A glutamate near the end of a helix, held in a cradle of hydrogen bonds from the binder, is the most distinctive residue of this site. It belongs to large ribosomal subunit protein uL18 from Heliobacterium modesticaldum, and the binder is a 123-residue nanobody. Every structure and every change in binding described here is a computed prediction, with no measurement to confirm it.

Target: MIKKLDRDAARQKKHMRIRKRVKGTEERPRLCVFRSLNHIYAQVVNDVTGRTLVAASSLDGEFKAANVSGGNIEGAKKVGELIAKKALEKGIDKVVFDRGGYIYHGRIAALAEAAREAGLQF

Starting nanobody: QVQLQESGGGLVQPGGSLRLSCAASGDFLSIYRVGWYRQAPGHQRELVAVKTRKSEPYYTESVKGRFTISRDNARKMVYLQMNSLKPEDTAVYYCNADLRSEDDDGGDTEDYWGQGTQVTVSS

Backbone model:
Amino acid sequence: MIKKLDRDAARQKKHMRIRKRVKGTEERPRLCVFRSLNHIYAQVVNDVTGRTLVAASSLDGEFKAANVSGGNIEGAKKVGELIAKKALEKGIDKVVFDRGGYIYHGRIAALAEAAREAGLQF
Amino acid sequence: QVQLQESGGGLVQPGGSLRLSCAASGDFLSIYRVGWYRQAPGHQRELVAVKTRKSEPYYTESVKGRFTISRDNARKMVYLQMNSLKPEDTAVYYCNADLRSEDDDGGDTEDYWGQGTQVTVSS
């Protein structure tokens, strides 16, 4: 029996391949995502300076006020909405999306679509 | 593809109103995001308002309560109603439309710009 791959290690290998073609700039920073069983995270990163410009997650106080789970589609939509609002408030309206080595489906796709609906361009 | 043409700019006194129009030709129904931007002399182009299909529009802080973005799908038009105009609103205003990339990996968007319309607010 072939040893089962560590899912996080496999995701990280996919993410390294994505990073070769998904590059954030100062004018169009990178919106990247990470998820765990019960939570989902997003941040907007300036890859030139290496700095995170804004971040949102299902651990935020603003998220908890919405009374939704970070482990499902509704929670992913809320984090997508939050990251987009924070970005727009800082004058960031255009990003390049980095799906973090995850398949564009489920919570990942829900987060991205909610961010687009809230006004981010990507 | 989409082509955009703004109109409705002009000279107006402080406190006045203007309605900017943006006529689109081509595949208007594929547009998921429309926006108005402005650029004053010596400044970078800035977002003024953005509207997607379902959410409440976003407005930059300096225009909240005074400006309203709207979209008319039947007429293929985007509008910016500007009320209570101030000298600080003087700028070239640009219409922007964004079509989602067919690439599901979050690749580059295809966006289109109009040529701009001048708005001048002075007594």

Numbering runs sequentially along each chain rather than by an antibody scheme. The glutamate is target Glu117, held by Thr52, Lys54 and Ser55 of CDR2. Binder Arg33 and Tyr37 meet target Asp93, while CDR3 reaches target Arg28, Lys94, Glu113, Arg116 and Gln121. Each step is compared with the incumbent, the best design up to that point.

Step 1 is D104S in CDR3, and as a result predicted affinity is gained. Binder Asp104 only grazes target Tyr104, and the serine likewise brushes Tyr104 and Arg99. The larger changes lie elsewhere: binder Arg33 gives up its hydrogen bond to target Gln121 and settles against Gly119, while framework Tyr37 and Leu47 come to rest on target Lys94 and Asp93. Removing the charge may let the binder seat differently. The swap is kept.

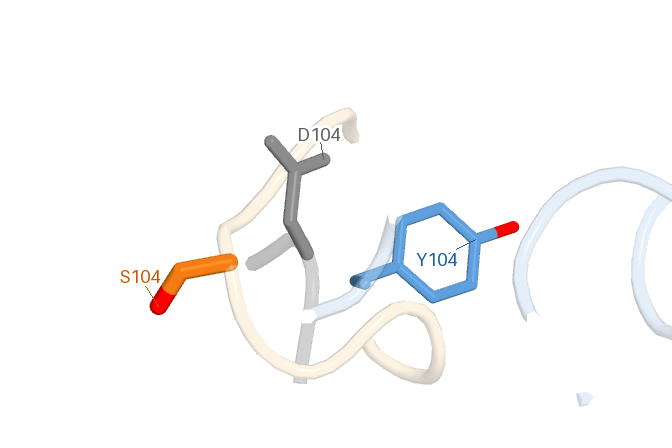
D104S beside target Tyr104, with the old side chain gray, the new one orange and target residues blue. The close-ups each come from a single predicted structure, whose polar contacts are dashed; the text goes by what most predictions agree on, which may be fewer bonds.

Step 2 sets Y32K with N96D against the incumbent, and the predicted binding is better. Position 32 in CDR1 has no lasting contact before or after. In CDR3, Asn96 skims target Lys94 and Gln121, whereas Asp96 forms a salt bridge with Lys94. Binder Ser104 also gains backbone hydrogen bonds to target Tyr104 and Arg116, though some other CDR3 contacts lapse. The new charge pair is a plausible cause, but the swaps are not tested separately. Both carry forward.

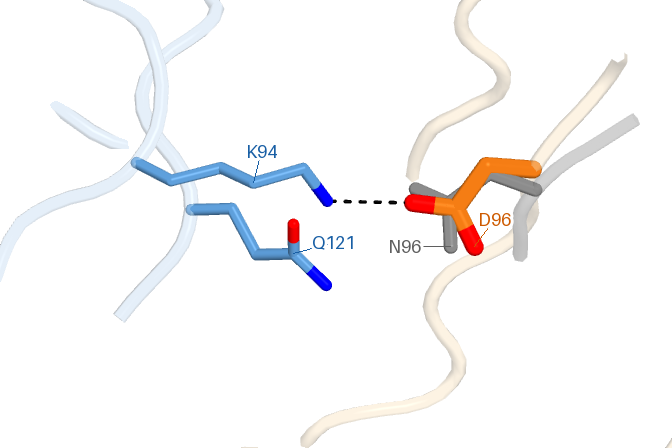
N96D with target Lys94 and Gln121.

Step 3, D111S, has a short version: worse predicted binding. Asp111 in CDR3 bridges target Arg28 and Lys94, and serine keeps only a faint contact with Gln121. New hydrogen bonds from binder Tyr37 and Thr109 apparently fail to compensate, which suggests that these basic residues need a negative partner. Asp111 stays.

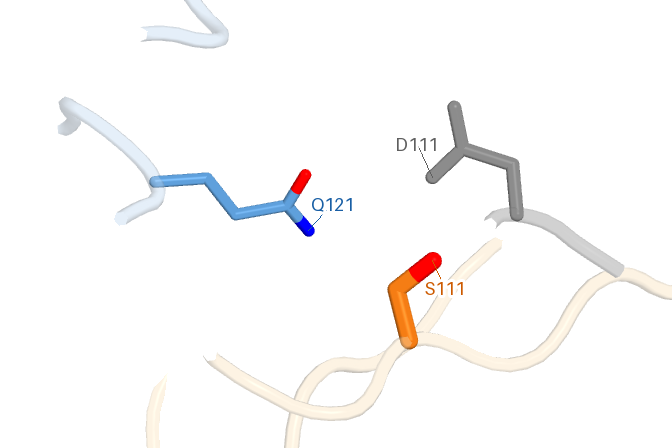
D111S near target Gln121, with the old binder laid onto the new pose.

If the binder is given R33K and V50A, as in step 4, it is expected to bind far worse. Lys33 keeps the salt bridge to target Asp93 and bonds to Gln121, but loses arginine's hydrogen bond to the Gly119 backbone. In CDR2, Val50 rests against target Gly119, while the smaller alanine just reaches Asp93. The pose shifts, and binder Thr52 and Lys54 lose contacts with target Glu117. Either swap could be what loosens the cradle, and neither is kept.

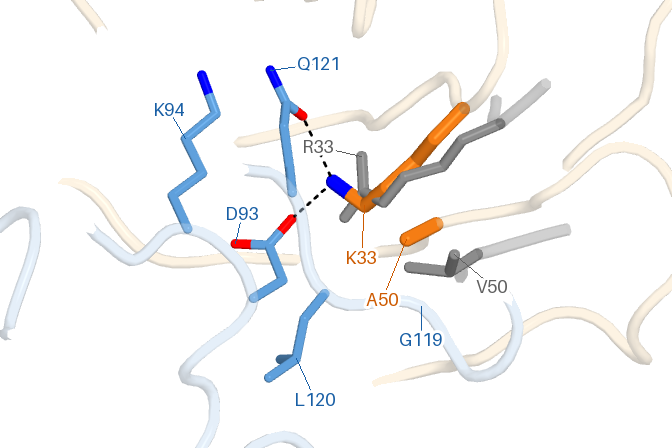
R33K and V50A among target Asp93, Lys94, Gly119, Leu120 and Gln121.

With D98H, S104W and T109D in step 5, the binder appears in the model to bind far less tightly. Beforehand, these CDR3 positions lie against target Gln121, bond through the backbone to Tyr104 and Arg116, and rest on Arg28, respectively. The variant cannot be placed reliably on the target, so there are no new contacts to read and no single swap to blame. All three are dropped.

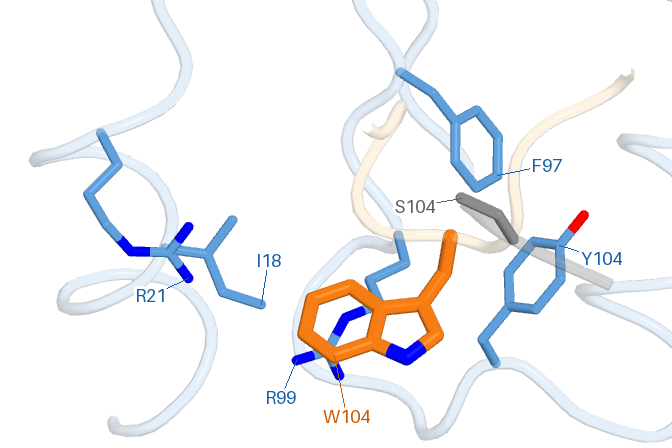
S104W laid onto the earlier design's pose, near target Ile18, Arg21, Phe97, Arg99 and Tyr104.

As for D98E, step 6, the binder ends up with far worse predicted binding, again without a trustworthy pose. Asp98 sits against target Gln121, and glutamate keeps the charge while adding just one methylene. The position may have little room for anything longer, which would also fit the histidine of step 5. Asp98 remains.

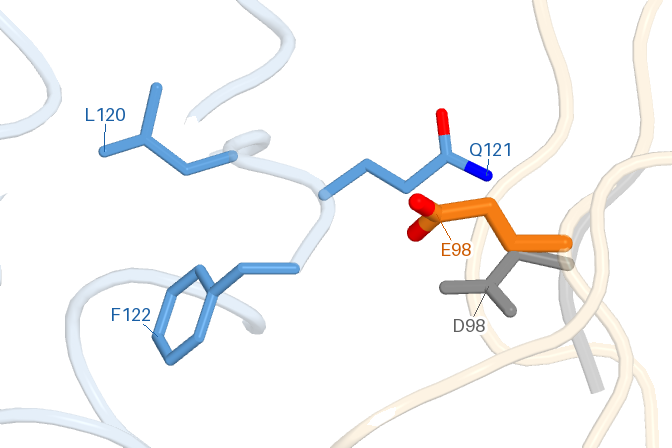
D98E laid onto the earlier design's pose, beside target Leu120, Gln121 and Phe122.

Step 7 combines D96E, D108Y and D111E, all in CDR3, and predicted affinity rises as a result. Glu96 keeps the salt bridge to target Lys94, Glu111 keeps those to Arg28 and Lys94, and both now hydrogen-bond to Gln121. Tyr108 leans on target Lys14, where the aspartate had no stable partner. The pose shifts: binder Asp98 bonds to Gln121 and Gly106 to Arg116, while Ser104 loses its backbone bonds and Val50 eases off Gly119. Longer acids may serve the basic residues and the glutamine at once, though no swap is isolated. This becomes the incumbent.

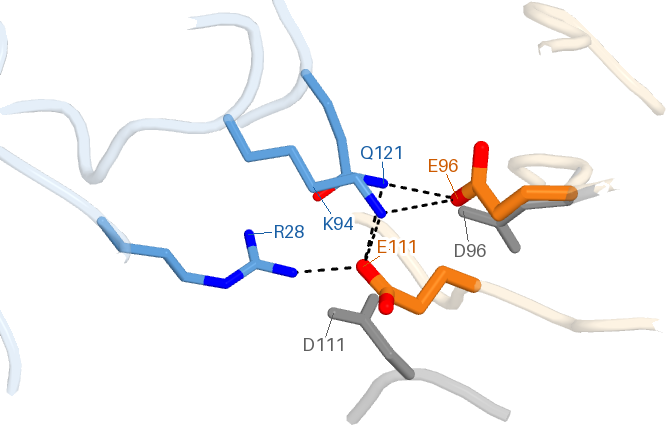
D111E and D96E with target Arg28, Lys94 and Gln121, the old binder laid onto the new pose.

Step 8 compares V50T with the incumbent, and the prediction is worse. Valine and threonine both make only glancing contact with target Leu88 and Gly119, but binder Arg33 no longer packs against Gly119, nor Ser55 against Glu117. The two side chains are similar in shape, so the hydroxyl may be unwelcome in this nonpolar spot. Val50 stays.

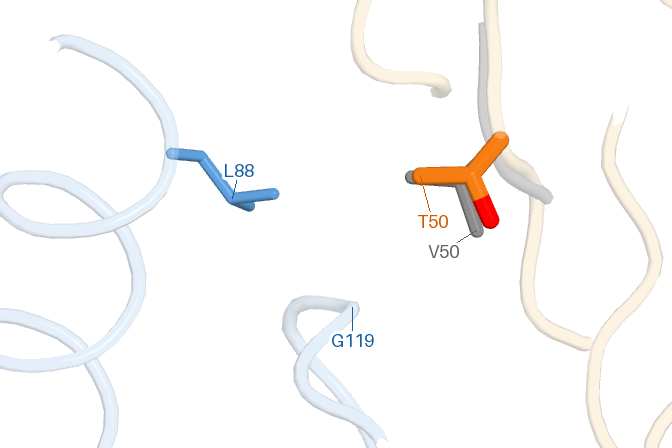
V50T near target Leu88 and Gly119.

The short version for step 9, S101Y, is no real change in predicted binding. Neither side chain at this CDR3 position holds a contact with the target, so the ring seems to have nothing to work on. The incumbent stands.

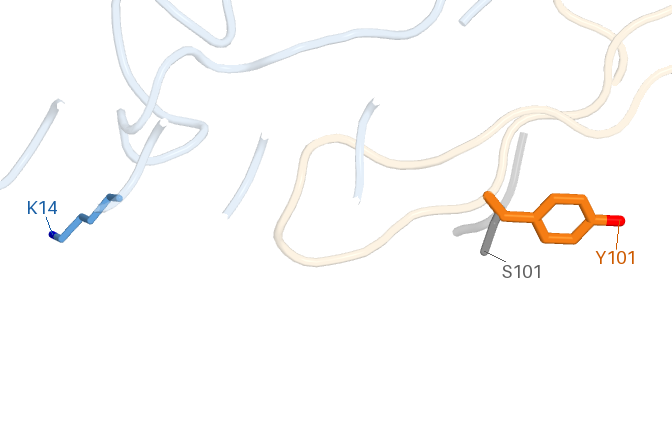
S101Y shown with target Lys14.

Given S104M and G107L in step 10, the binder is predicted to bind worse. Position 104 stays clear of the target either way. Gly107 grazes target Arg116 and Leu107 bonds to it through the backbone, while binder Arg33 loses its packing on Gly119. These contacts do not clearly explain the decline, although replacing a glycine may restrict the loop. The pair is dropped.

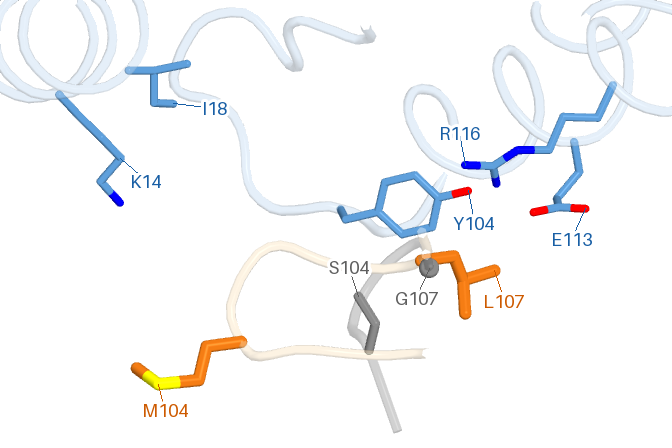
G107L and S104M with target Lys14, Ile18, Tyr104, Glu113 and Arg116.

With Y58R, R100W and G106S in step 11, modelled binding appears far weaker. In CDR2, Arg58 still lies on target Leu88 but trades tyrosine's bond to that backbone for one to Ala118. In CDR3, Trp100 stays against target Arg116 and removes a repulsion between like charges, but forfeits the salt bridge to Glu113. Ser106 loses glycine's backbone bond to Arg116. Any of these losses could matter, and none of the swaps is retained.

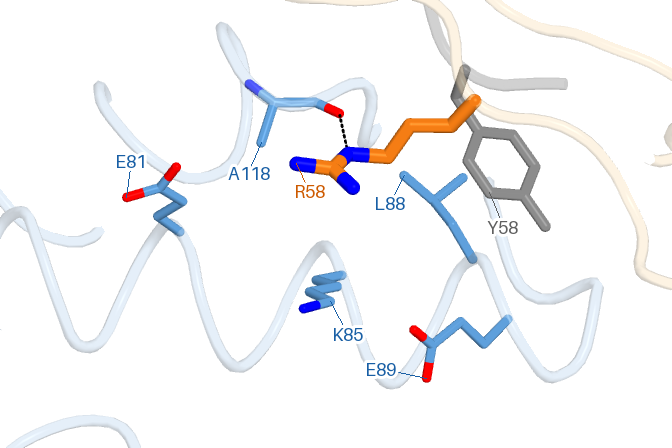
Y58R with target Glu81, Lys85, Leu88, Glu89 and Ala118.

As for G106W in step 12, the binder is predicted to end up binding worse. Tryptophan keeps the backbone bond to target Arg116 and adds packing on Phe97, Arg99 and Tyr104. Other contacts appear too, although binder Arg33 again loses its packing on target Gly119. The richer interface does not explain the result; the loop may need glycine's backbone freedom, which serine would also remove. Gly106 stays.

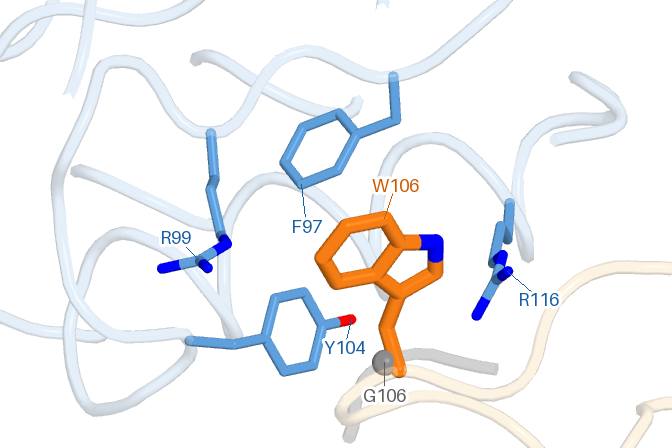
G106W against target Phe97, Arg99, Tyr104 and Arg116.

Step 13 is D105Q in CDR3, through which predicted affinity is neither gained nor lost. Asp105 brushes target Tyr104, and glutamine hydrogen-bonds to Arg99. An exposed bond like this may do little more than replace one to water. The swap is not adopted.

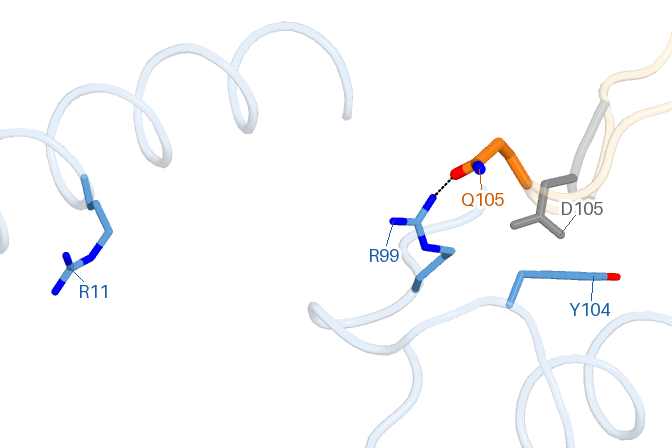
D105Q with target Arg11, Arg99 and Tyr104.

Step 14 puts D105S with Y108R against the incumbent, and the two designs are computed to be about equivalent. Ser105 skims target Tyr104 much as the aspartate does, and Arg108 gives up tyrosine's contact with Lys14. Both positions look tolerant, and the incumbent holds.

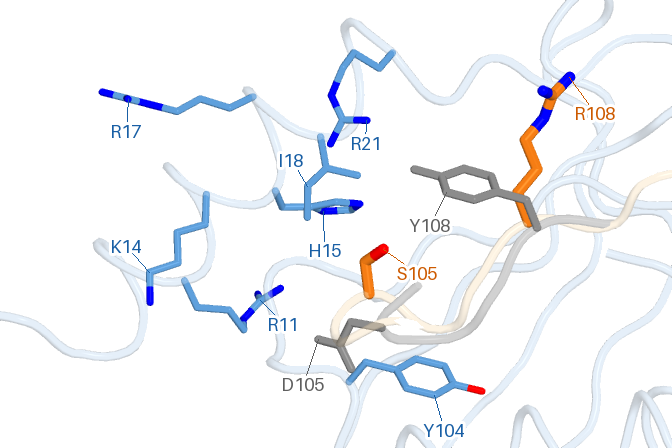
Y108R and D105S near target Lys14, Arg17, Arg21 and Tyr104.

For step 15, Y108Q, the short version is that predicted binding stays about the same. Glutamine also loses the contact with target Lys14, at no evident cost. This suggests that the ring adds little, and that the gain in step 7 owes more to the glutamates or to removing Asp108. Tyr108 is left in place.

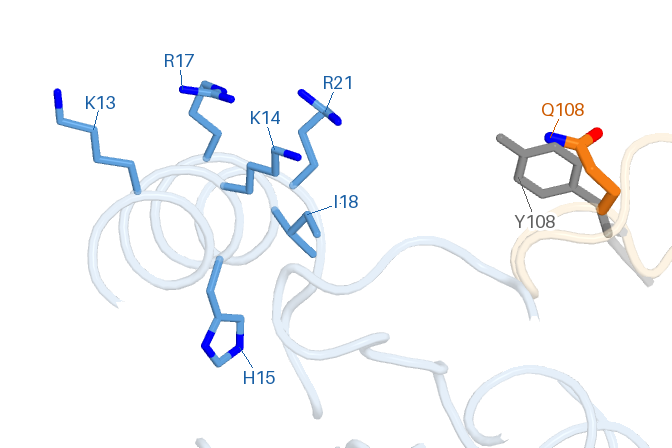
Y108Q near target Lys13, Lys14, Arg17 and Arg21.

The best design overall is that of step 7, carrying Y32K, N96E, D104S, D108Y and D111E. It is predicted to bind far better than the start, with a confidently modelled interface.

Final nanobody: QVQLQESGGGLVQPGGSLRLSCAASGDFLSIKRVGWYRQAPGHQRELVAVKTRKSEPYYTESVKGRFTISRDNARKMVYLQMNSLKPEDTAVYYCEADLRSEDSDGGYTEEYWGQGTQVTVSS

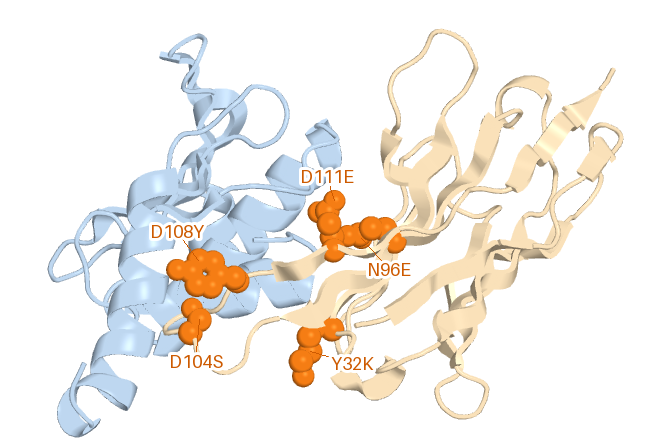
The final complex, target pale blue and binder pale orange, with side chains that differ from the start as orange spheres.

The predictions favor a binder that meets target Arg28 and Lys94 with acids at positions 96 and 111, where glutamates also reach Gln121, and that keeps a short aspartate at 98. They favor retaining Arg33 and Tyr37 at target Asp93, nonpolar Val50 near Leu88 and Gly119, and the Thr52, Lys54 and Ser55 cradle around Glu117. Tyr58 on target Leu88 and Arg100 at Glu113 also seem worth preserving, though the evidence comes only from a combined change. The CDR3 tip does best in these models with serine at 104 and its glycines intact, while 101, 105 and 108 tolerate the swaps tried. What they disfavor is removing the charge at 111, lengthening 98, adding polarity at 50, or putting bulk at 106, even when that adds contacts.